Scientist: The target is a bacterial arsenate reductase: MTIYGIKNCNTVKSAIEWLNKNKIEFKFHDYKKEGITTVKLSEWCKQVGWESLVNKRGTTWRQLEEADQNKIVNEKSAIALMIEKTSVIKRPLIEENGKVLLLGFDEAEYKKVLK

The starting minibinder is: QQQQPPPTAAEKILLARLQAAGKRAIRRAKEEGDVRALAILAIATEKLEIFEDNVYFREDQEQQRRRRQQQQ

This is the structural model for those sequences.
């Protein structure tokens, strides 16, 4: 099981703390240090859709010019953005055996899915 | 799990203002070809992302609390 995110985010820290408290083993993938591949993003988009992966609430999205925001209209354009600016990828993401299990941190959903 | 108060209106306003100011500064630096300014602004953006994450984490915690109360 792999958790993807940015190490210093409170939401990611809370998810990791929950996993440790419940003695669930995982690997951490830091978007900022390790990046992400087009292949992985394509696999995720097929499961949950690119709209679910692009964090339009975040600073990285909001600091794009409106013209650049308007270019993000499909999986291909979304993947290009996520590769270039990994901070726009919704975090954390929980994956196991190629399956996206969870997006964000919600303790009730974590209990439901992982216990 | 630490319990924190929900974000204040002032914090949300400050976040929005800093995001807008950063956007304008990046645009200007790109127009001027100011590579040094872009590098500094990238660092500032990372710090702003940490602040933003805290604001939205606290807001999401409050929304989860309200959902549980409505289901009771």
């Amino acid at each position: 099981m792999t958790i993807y995110g940015i190490k210093n985010c409170n939401t990611v820290k809370s998810a990791i703390e929950w996993l440790n408290k419940n003695k669930i083993e995982f690997k951490f993938h830091d978007y900022k240090k390790e990046g992400i591949t087009t292949v992985k993003l394509s696999e995720w988009c097929k499961q949950v859709g690119w709209e679910s992966l692009v964090n339009k609430r975040g600073t990285t999205w909001r600091q794009l010019e409106e013209a650049d925001q308007n270019k993000i209209v499909n999986e291909k354009s979304a993947i290009a953005l996520m590769i270039e600016k990994t901070s726009v990828i919704k975090r954390p993401l929980i994956e196991e055996n190629g399956k996206v299990l969870l997006l964000g941190f919600d303790e009730a959903e974590y209990k439901k899915v992982l216990k | 799990q630490q319990q924190q108060p929900p974000p204040t209106a002032a914090e949300k306003i400050l976040l929005a203002r800093l995001q807008a100011a950063g956007k304008r500064a990046i645009r200007r630096a790109k127009e001027e070809g100011d590579v040094r300014a872009l590098a500094i602004l990238a660092i500032a953006t990372e710090k702003l992302e940490i602040f933003e994450d805290n604001v939205y984490f606290r807001e999401d915690q409050e929304q989860q609390r309200r959902r549980r109360q409505q289901q009771q």

All structures and effects on binding here are computed predictions, not laboratory measurements.

Would the binder with E52K, Y56E and F57L be a stronger or a weaker candidate?

Colleague: Far weaker, the prediction says, so the starting design stays. There, binder Glu52 hydrogen-bonds to target Thr59, Tyr56 touches target Arg57 and Arg62, and Phe57 rests against target Asn10, Thr11 and Ser14. The variant has no reliable placement, and no single change can be blamed.

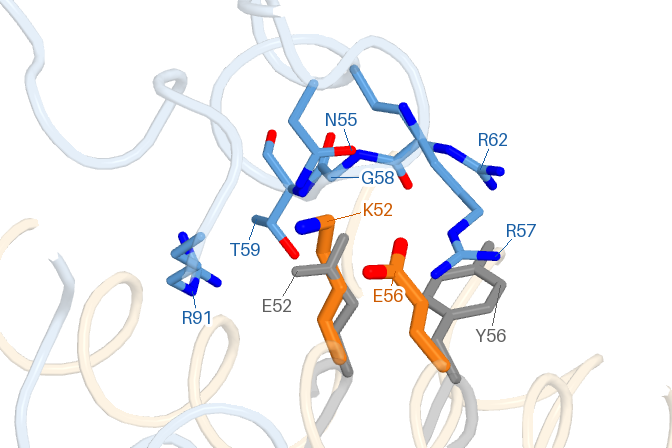
E52K and Y56E are overlaid on the earlier pose near target Arg57, Thr59 and Arg62, with old side chains gray, new ones orange and target residues blue. Dashes in these pictures mark polar contacts in a single prediction; some don't hold up in repeat predictions, and the text doesn't count them.

Scientist: After Y56W, does the binder attach better than before?

Colleague: Yes, it is predicted to, and this becomes the best design so far. Binder Trp56 still lies against target Arg57, but trades tyrosine's hydrogen bond to target Arg62 for one to the Arg57 backbone. Binder Glu52 gains a salt bridge to that Arg62, and Glu49 bonds to the target's Thr60 backbone. Tryptophan's broad ring and NH donor may suit Arg57 better.

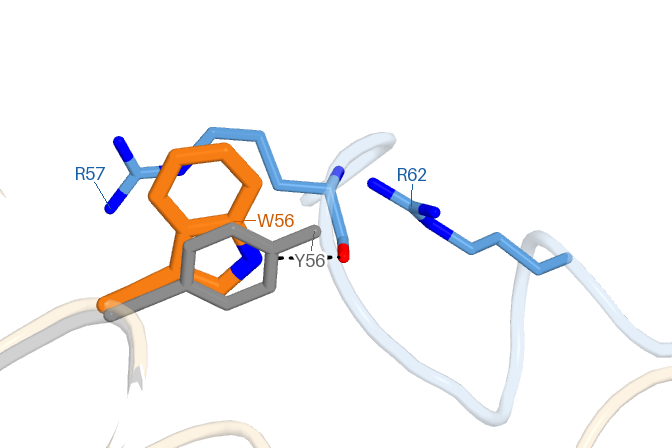
Y56W is shown with target Arg57 and Arg62.

Scientist: Would you keep or drop Q19S with D53Q?

Colleague: Drop it; predicted binding suffers badly. Binder Asp53 bonds to the backbone of target Asn10 and Thr11 and pairs with target Arg91. Neutral Gln53 still reaches Asn10 but loses the other two, which suggests the charge matters. However, binder Ser19 also gives up bonds to target Thr59 and Gln63 for one to Arg62.

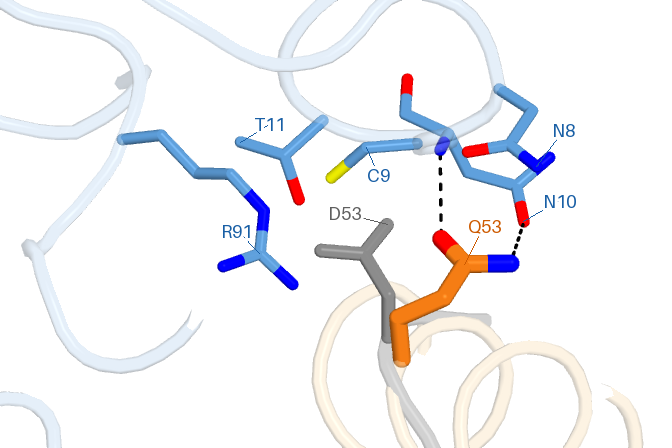
D53Q is shown with target Cys9, Asn10, Thr11 and Arg91.

Scientist: If we introduce D53E and Q64S, should we expect improvement?

Colleague: No, expect a large decline. Binder Glu53 keeps the salt bridge to target Arg91 but loses the backbone bonds to Asn10 and Thr11, and binder Phe57 comes off target Thr11 and Ser14. The longer acid may fit poorly. Binder position 64 also goes from grazing the target to having no consistent contact.

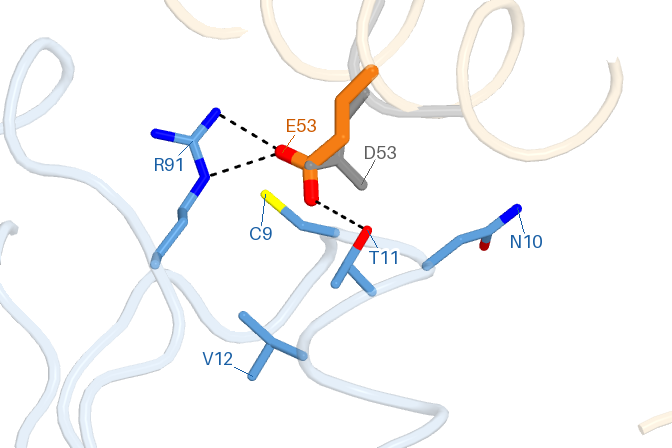
D53E is shown with target Cys9, Asn10, Thr11 and Arg91.

Scientist: Would Q64R make a stronger or a weaker candidate?

Colleague: Neither; it is predicted to be about equivalent and is not carried forward. Binder Gln64, late in the second helix, only brushes target Phe105 and Asp106. Arginine adds a salt bridge to Asp106, but an extra contact need not bring a net gain.

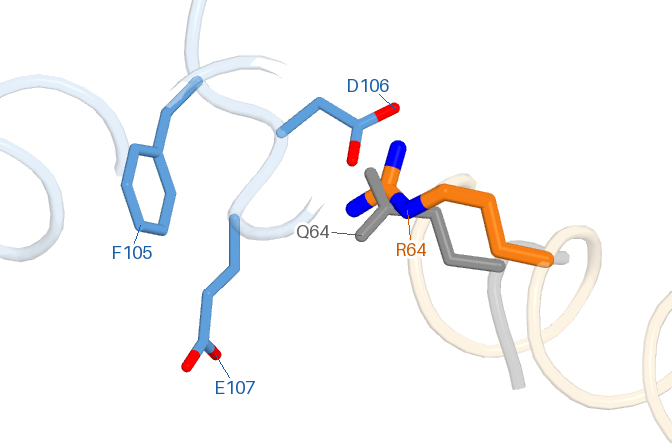
Q64R is shown with target Phe105, Asp106 and Glu107.

Scientist: Does the binder attach better after D60N and Q64F?

Colleague: No, far less well in the prediction. D60N removes the charge that pairs with target Arg57, while Q64F puts a hydrophobic ring where glutamine skims target Phe105 and Asp106. Losing the salt bridge is a plausible cause, but the variant's position is too uncertain to read new contacts.

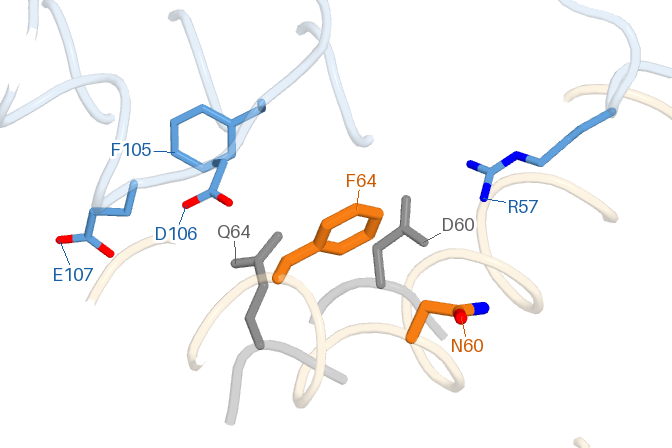
Q64F and D60N are overlaid on the earlier pose near target Arg57, Phe105 and Asp106.

Scientist: Would you keep or drop L18K with F57H?

Colleague: Keep it; predicted binding improves, making it the best design so far. Binder His57 preserves phenylalanine's contact with target Asn10 and Thr11 and now hydrogen-bonds to Ser14, so a polar ring may suit this polar patch. Binder position 18 only grazes target Gln63 either way, though its contribution cannot be excluded. Elsewhere, binder Gln64 gains a bond to the target's Phe105 backbone, while Glu52 loses its bridge to target Arg62.

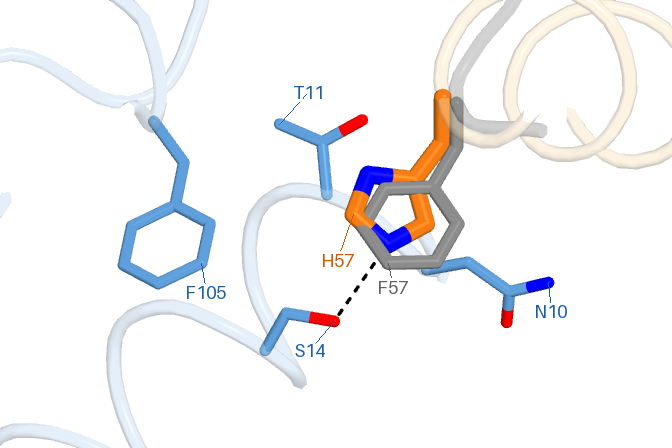
F57H is shown with target Asn10, Thr11 and Ser14.

Scientist: Should we expect improvement from Q19W and W56I?

Colleague: No, expect a steep decline. In the binder's first helix, Trp19 keeps glutamine's contacts with target Thr59 and Arg62 but loses the backbone-mediated bond to Gln63. Binder Ile56 still touches target Arg57, but its side chain cannot hydrogen-bond to that backbone. Either loss could contribute.

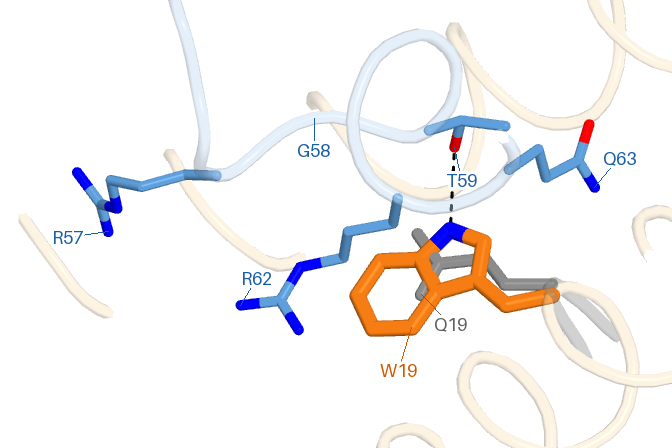
Q19W is shown with target Thr59, Arg62 and Gln63.

Scientist: Is the variant with H57F and Q64R a stronger or a weaker candidate?

Colleague: Weaker, according to the prediction. Binder Phe57 covers the same patch as histidine but lacks the hydrogen bond to target Ser14. Binder Arg64 only skims target Phe105 and Asp106, both of which glutamine engages, and binder Arg67 loses its salt bridge to Asp106. This trial cannot separate those effects.

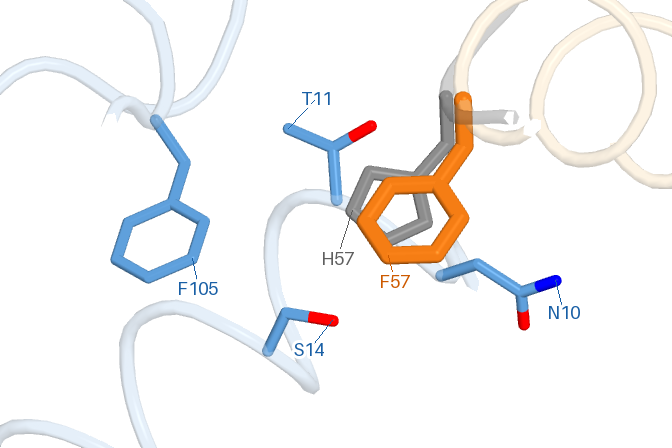
H57F is shown with target Asn10, Thr11 and Ser14.

Scientist: After L15F, I26V and R27F, does the binder attach better?

Colleague: No, it is predicted to attach much less well. Binder Phe27 touches target Glu65 but cannot replace arginine's salt bridge to it. The smaller binder Val26 hardly reaches target Gln63, and position 15 stays peripheral. Contacts also shift around binder Lys23 and Glu49. The lost charge pair is a reasonable suspect.

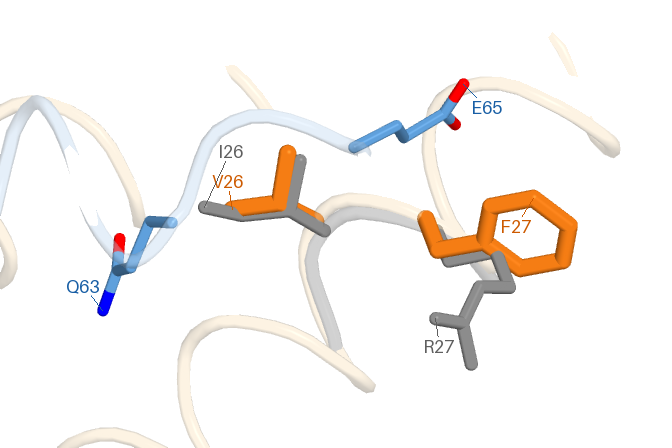
R27F and I26V are shown with target Gln63 and Glu65.

Scientist: Would you keep or drop E49M with D53P?

Colleague: Drop it; computed binding suffers greatly, and no dependable pose emerges. Methionine cannot reproduce binder Glu49's hydrogen bonds to target Thr60 and Ser87. Proline removes the acid that engages target Asn10, Thr11 and Arg91, and may also distort the binder's second helix.

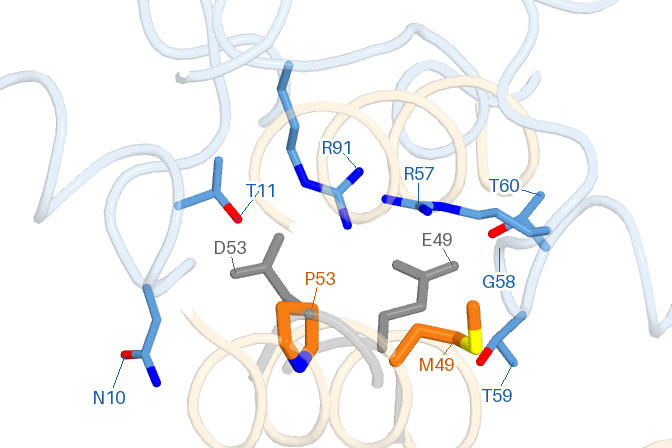
D53P and E49M are overlaid on the earlier pose near target Asn10, Thr11, Thr60 and Arg91.

Scientist: If we introduce Q64R alone, now that the binder has His57, should we expect improvement?

Colleague: No, expect a decline. Binder Arg64 retains the bond to the target's Phe105 backbone, but target Asp106 loses both its contact with this position and its salt bridge with binder Arg67. A previously neutral change can thus hurt in another background. It could also account for the decline seen alongside H57F.

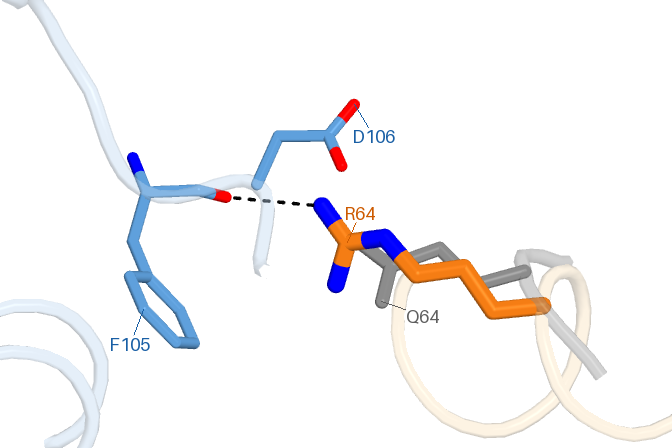
Q64R is shown near target Phe105 and Asp106, with the old binder overlaid on the new pose.

Scientist: Would Q19W with I50E be stronger or weaker?

Colleague: Stronger, by prediction, and it becomes the best design so far. Binder Trp19 again holds target Thr59 and Arg62 without the bond to Gln63. Binder Glu50 touches target Asn8 as isoleucine does, and may better suit that polar neighbor. Binder Glu49 gains a salt bridge to target Lys32, while target Thr11 gains a bond with binder His57 and loses one with Asp53. The contacts do not settle which change helps.

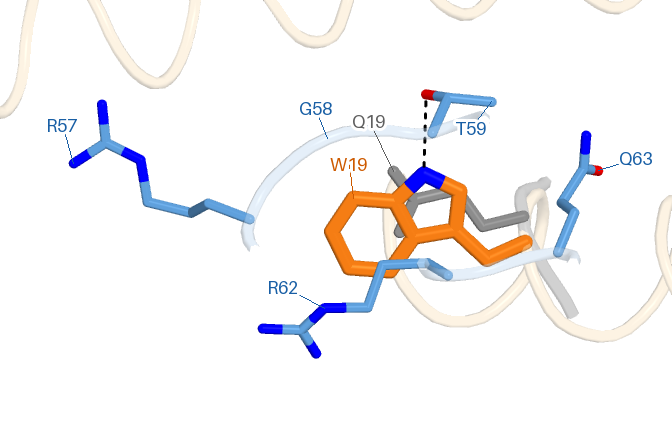
Q19W is shown with target Thr59, Arg62 and Gln63.

Scientist: Does the binder attach better with T45N, W56E and H57F?

Colleague: No, far less well in the prediction, with no trustworthy placement. The replaced residues all make hydrogen bonds: binder Thr45 to target Gln63, Trp56 to the target's Arg57 backbone, and His57 to target Thr11 and Ser14. Both variants with binder Glu56 fare badly despite the nearby arginine, though neither isolates that change.

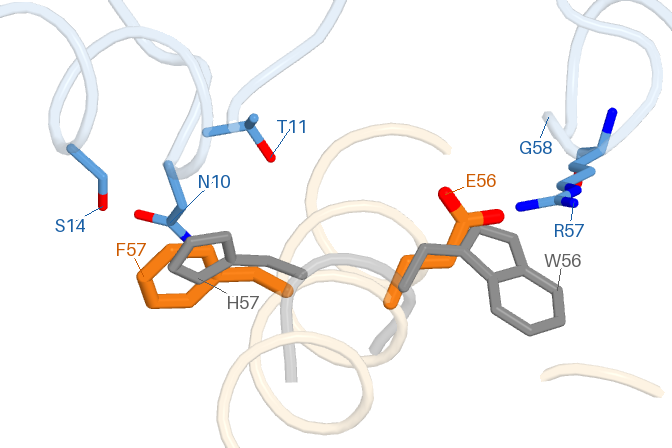
H57F and W56E are shown with target Asn10, Thr11, Ser14 and Arg57.

Scientist: Would you keep or drop K23R, I26R and H57D?

Colleague: Drop them; predicted binding falls sharply. Binder Lys23 lies along target Gln63 and Glu65 and bonds to the Leu64 backbone, while binder Ile26 grazes Gln63. Two arginines might crowd that spot, and binder Asp57 lacks the ring that covers target Asn10 and Thr11. Without a reliable pose, these remain guesses.

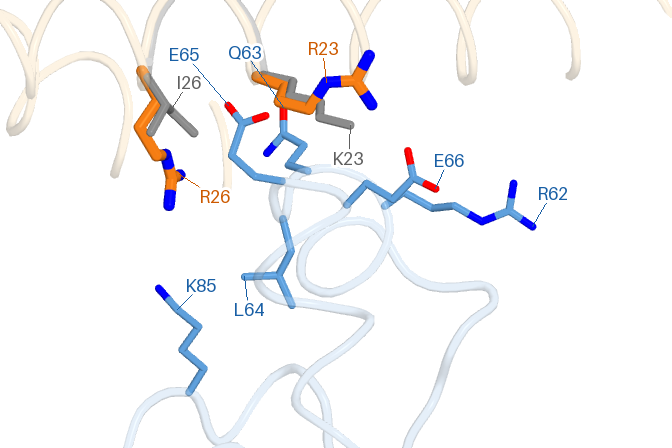
K23R and I26R are overlaid on the earlier pose near target Gln63, Leu64 and Glu65.

Scientist: Should we expect E46D, E52S and W56I to improve the binder?

Colleague: Yes, improvement is expected, and all three carry forward. Binder Asp46 keeps the salt bridge to target Lys32. Binder Ser52 leaves target Gly58 but keeps both bonds to Thr59, and binder Ile56 touches target Arg57 without tryptophan's backbone bond. Binder Leu48 and Glu49 gain bonds to target Thr59, though Glu49 loses target Lys32 and Ser87. Smaller side chains may let the helix settle closer. Binder Trp19 and Ile56, a poor pair earlier, apparently depend on their surroundings.

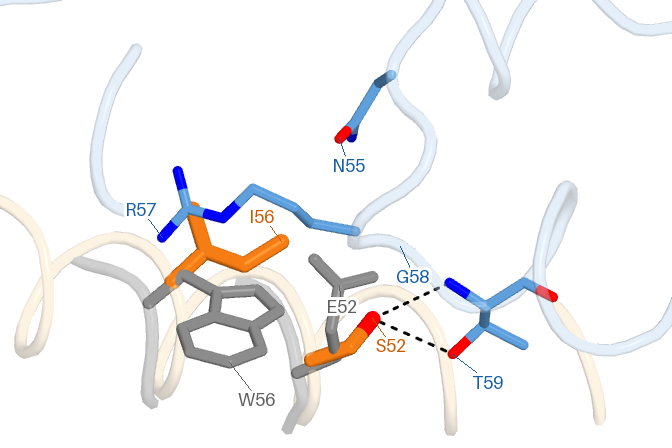
E52S and W56I are shown with target Arg57, Gly58 and Thr59.

Scientist: Would E49N be a stronger or a weaker candidate?

Colleague: Neither; the prediction is about the same, so binder Glu49 stays. Asparagine preserves the hydrogen bonds to target Thr59 and Thr60 but loses the salt bridge to Arg91, suggesting that charge is dispensable here.

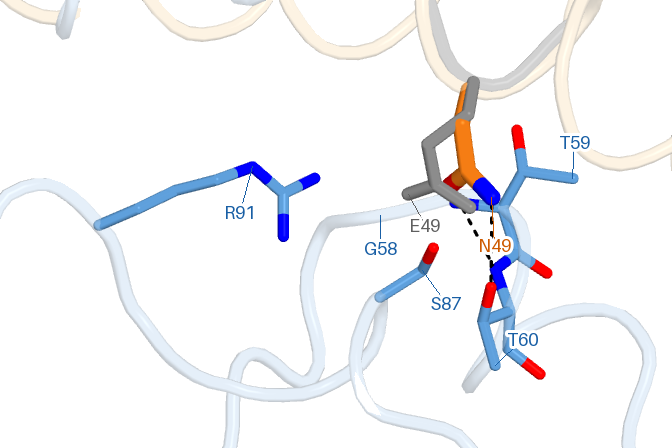
E49N is shown with target Thr59, Thr60 and Arg91.

Scientist: Which design is best overall?

Colleague: The one carrying L18K, Q19W, E46D, I50E, E52S, Y56I and F57H relative to the start. It is predicted to bind far better, with a confidently modelled interface: QQQQPPPTAAEKILLARKWAAGKRAIRRAKEEGDVRALAILAIATDKLEEFSDNVIHREDQEQQRRRRQQQQ

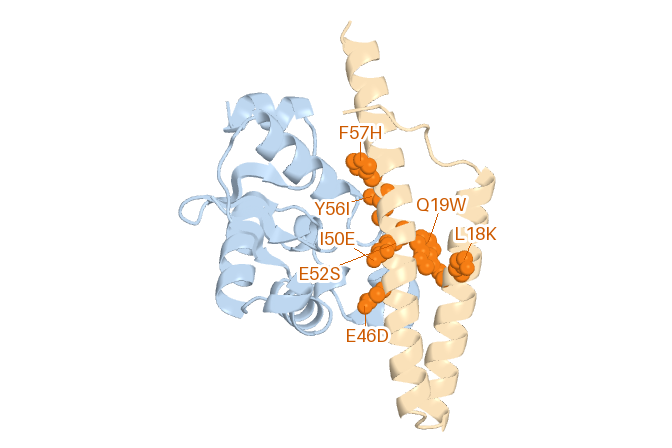
The whole final complex shows the target in pale blue and the binder in pale orange, with side chains that differ from the start as orange spheres.

Scientist: What does this target want from a binder?

Colleague: The predictions favor a largely polar face on the second helix. Binder Asp53 supplies a short acid beside target Cys9 and Arg91. Target Thr59 and Thr60 take hydrogen bonds from glutamate or asparagine at binder position 49, with Ser52 also holding Thr59. Acids at binder positions 46 and 60 meet target Lys32 and Arg57, respectively. Binder position 56 favors tryptophan or, in the final setting, isoleucine against that arginine. Binder His57 suits target Asn10, Thr11 and Ser14, while binder Gln64 and Arg67 engage target Phe105 and Asp106. On the first helix, the favored design has Trp19, Lys23 and Arg27 along the target's Thr59 to Glu65 stretch.

The predictions disfavor replacing binder Asp53, removing the charges at 27 or 60, and placing lysine at 52 or acids at 56 or 57, although all of that evidence comes from combined changes. Arginine at 64 is neutral at best. Predicted gains come from preserving most of the polar network while adjusting the size and polarity of side chains within it.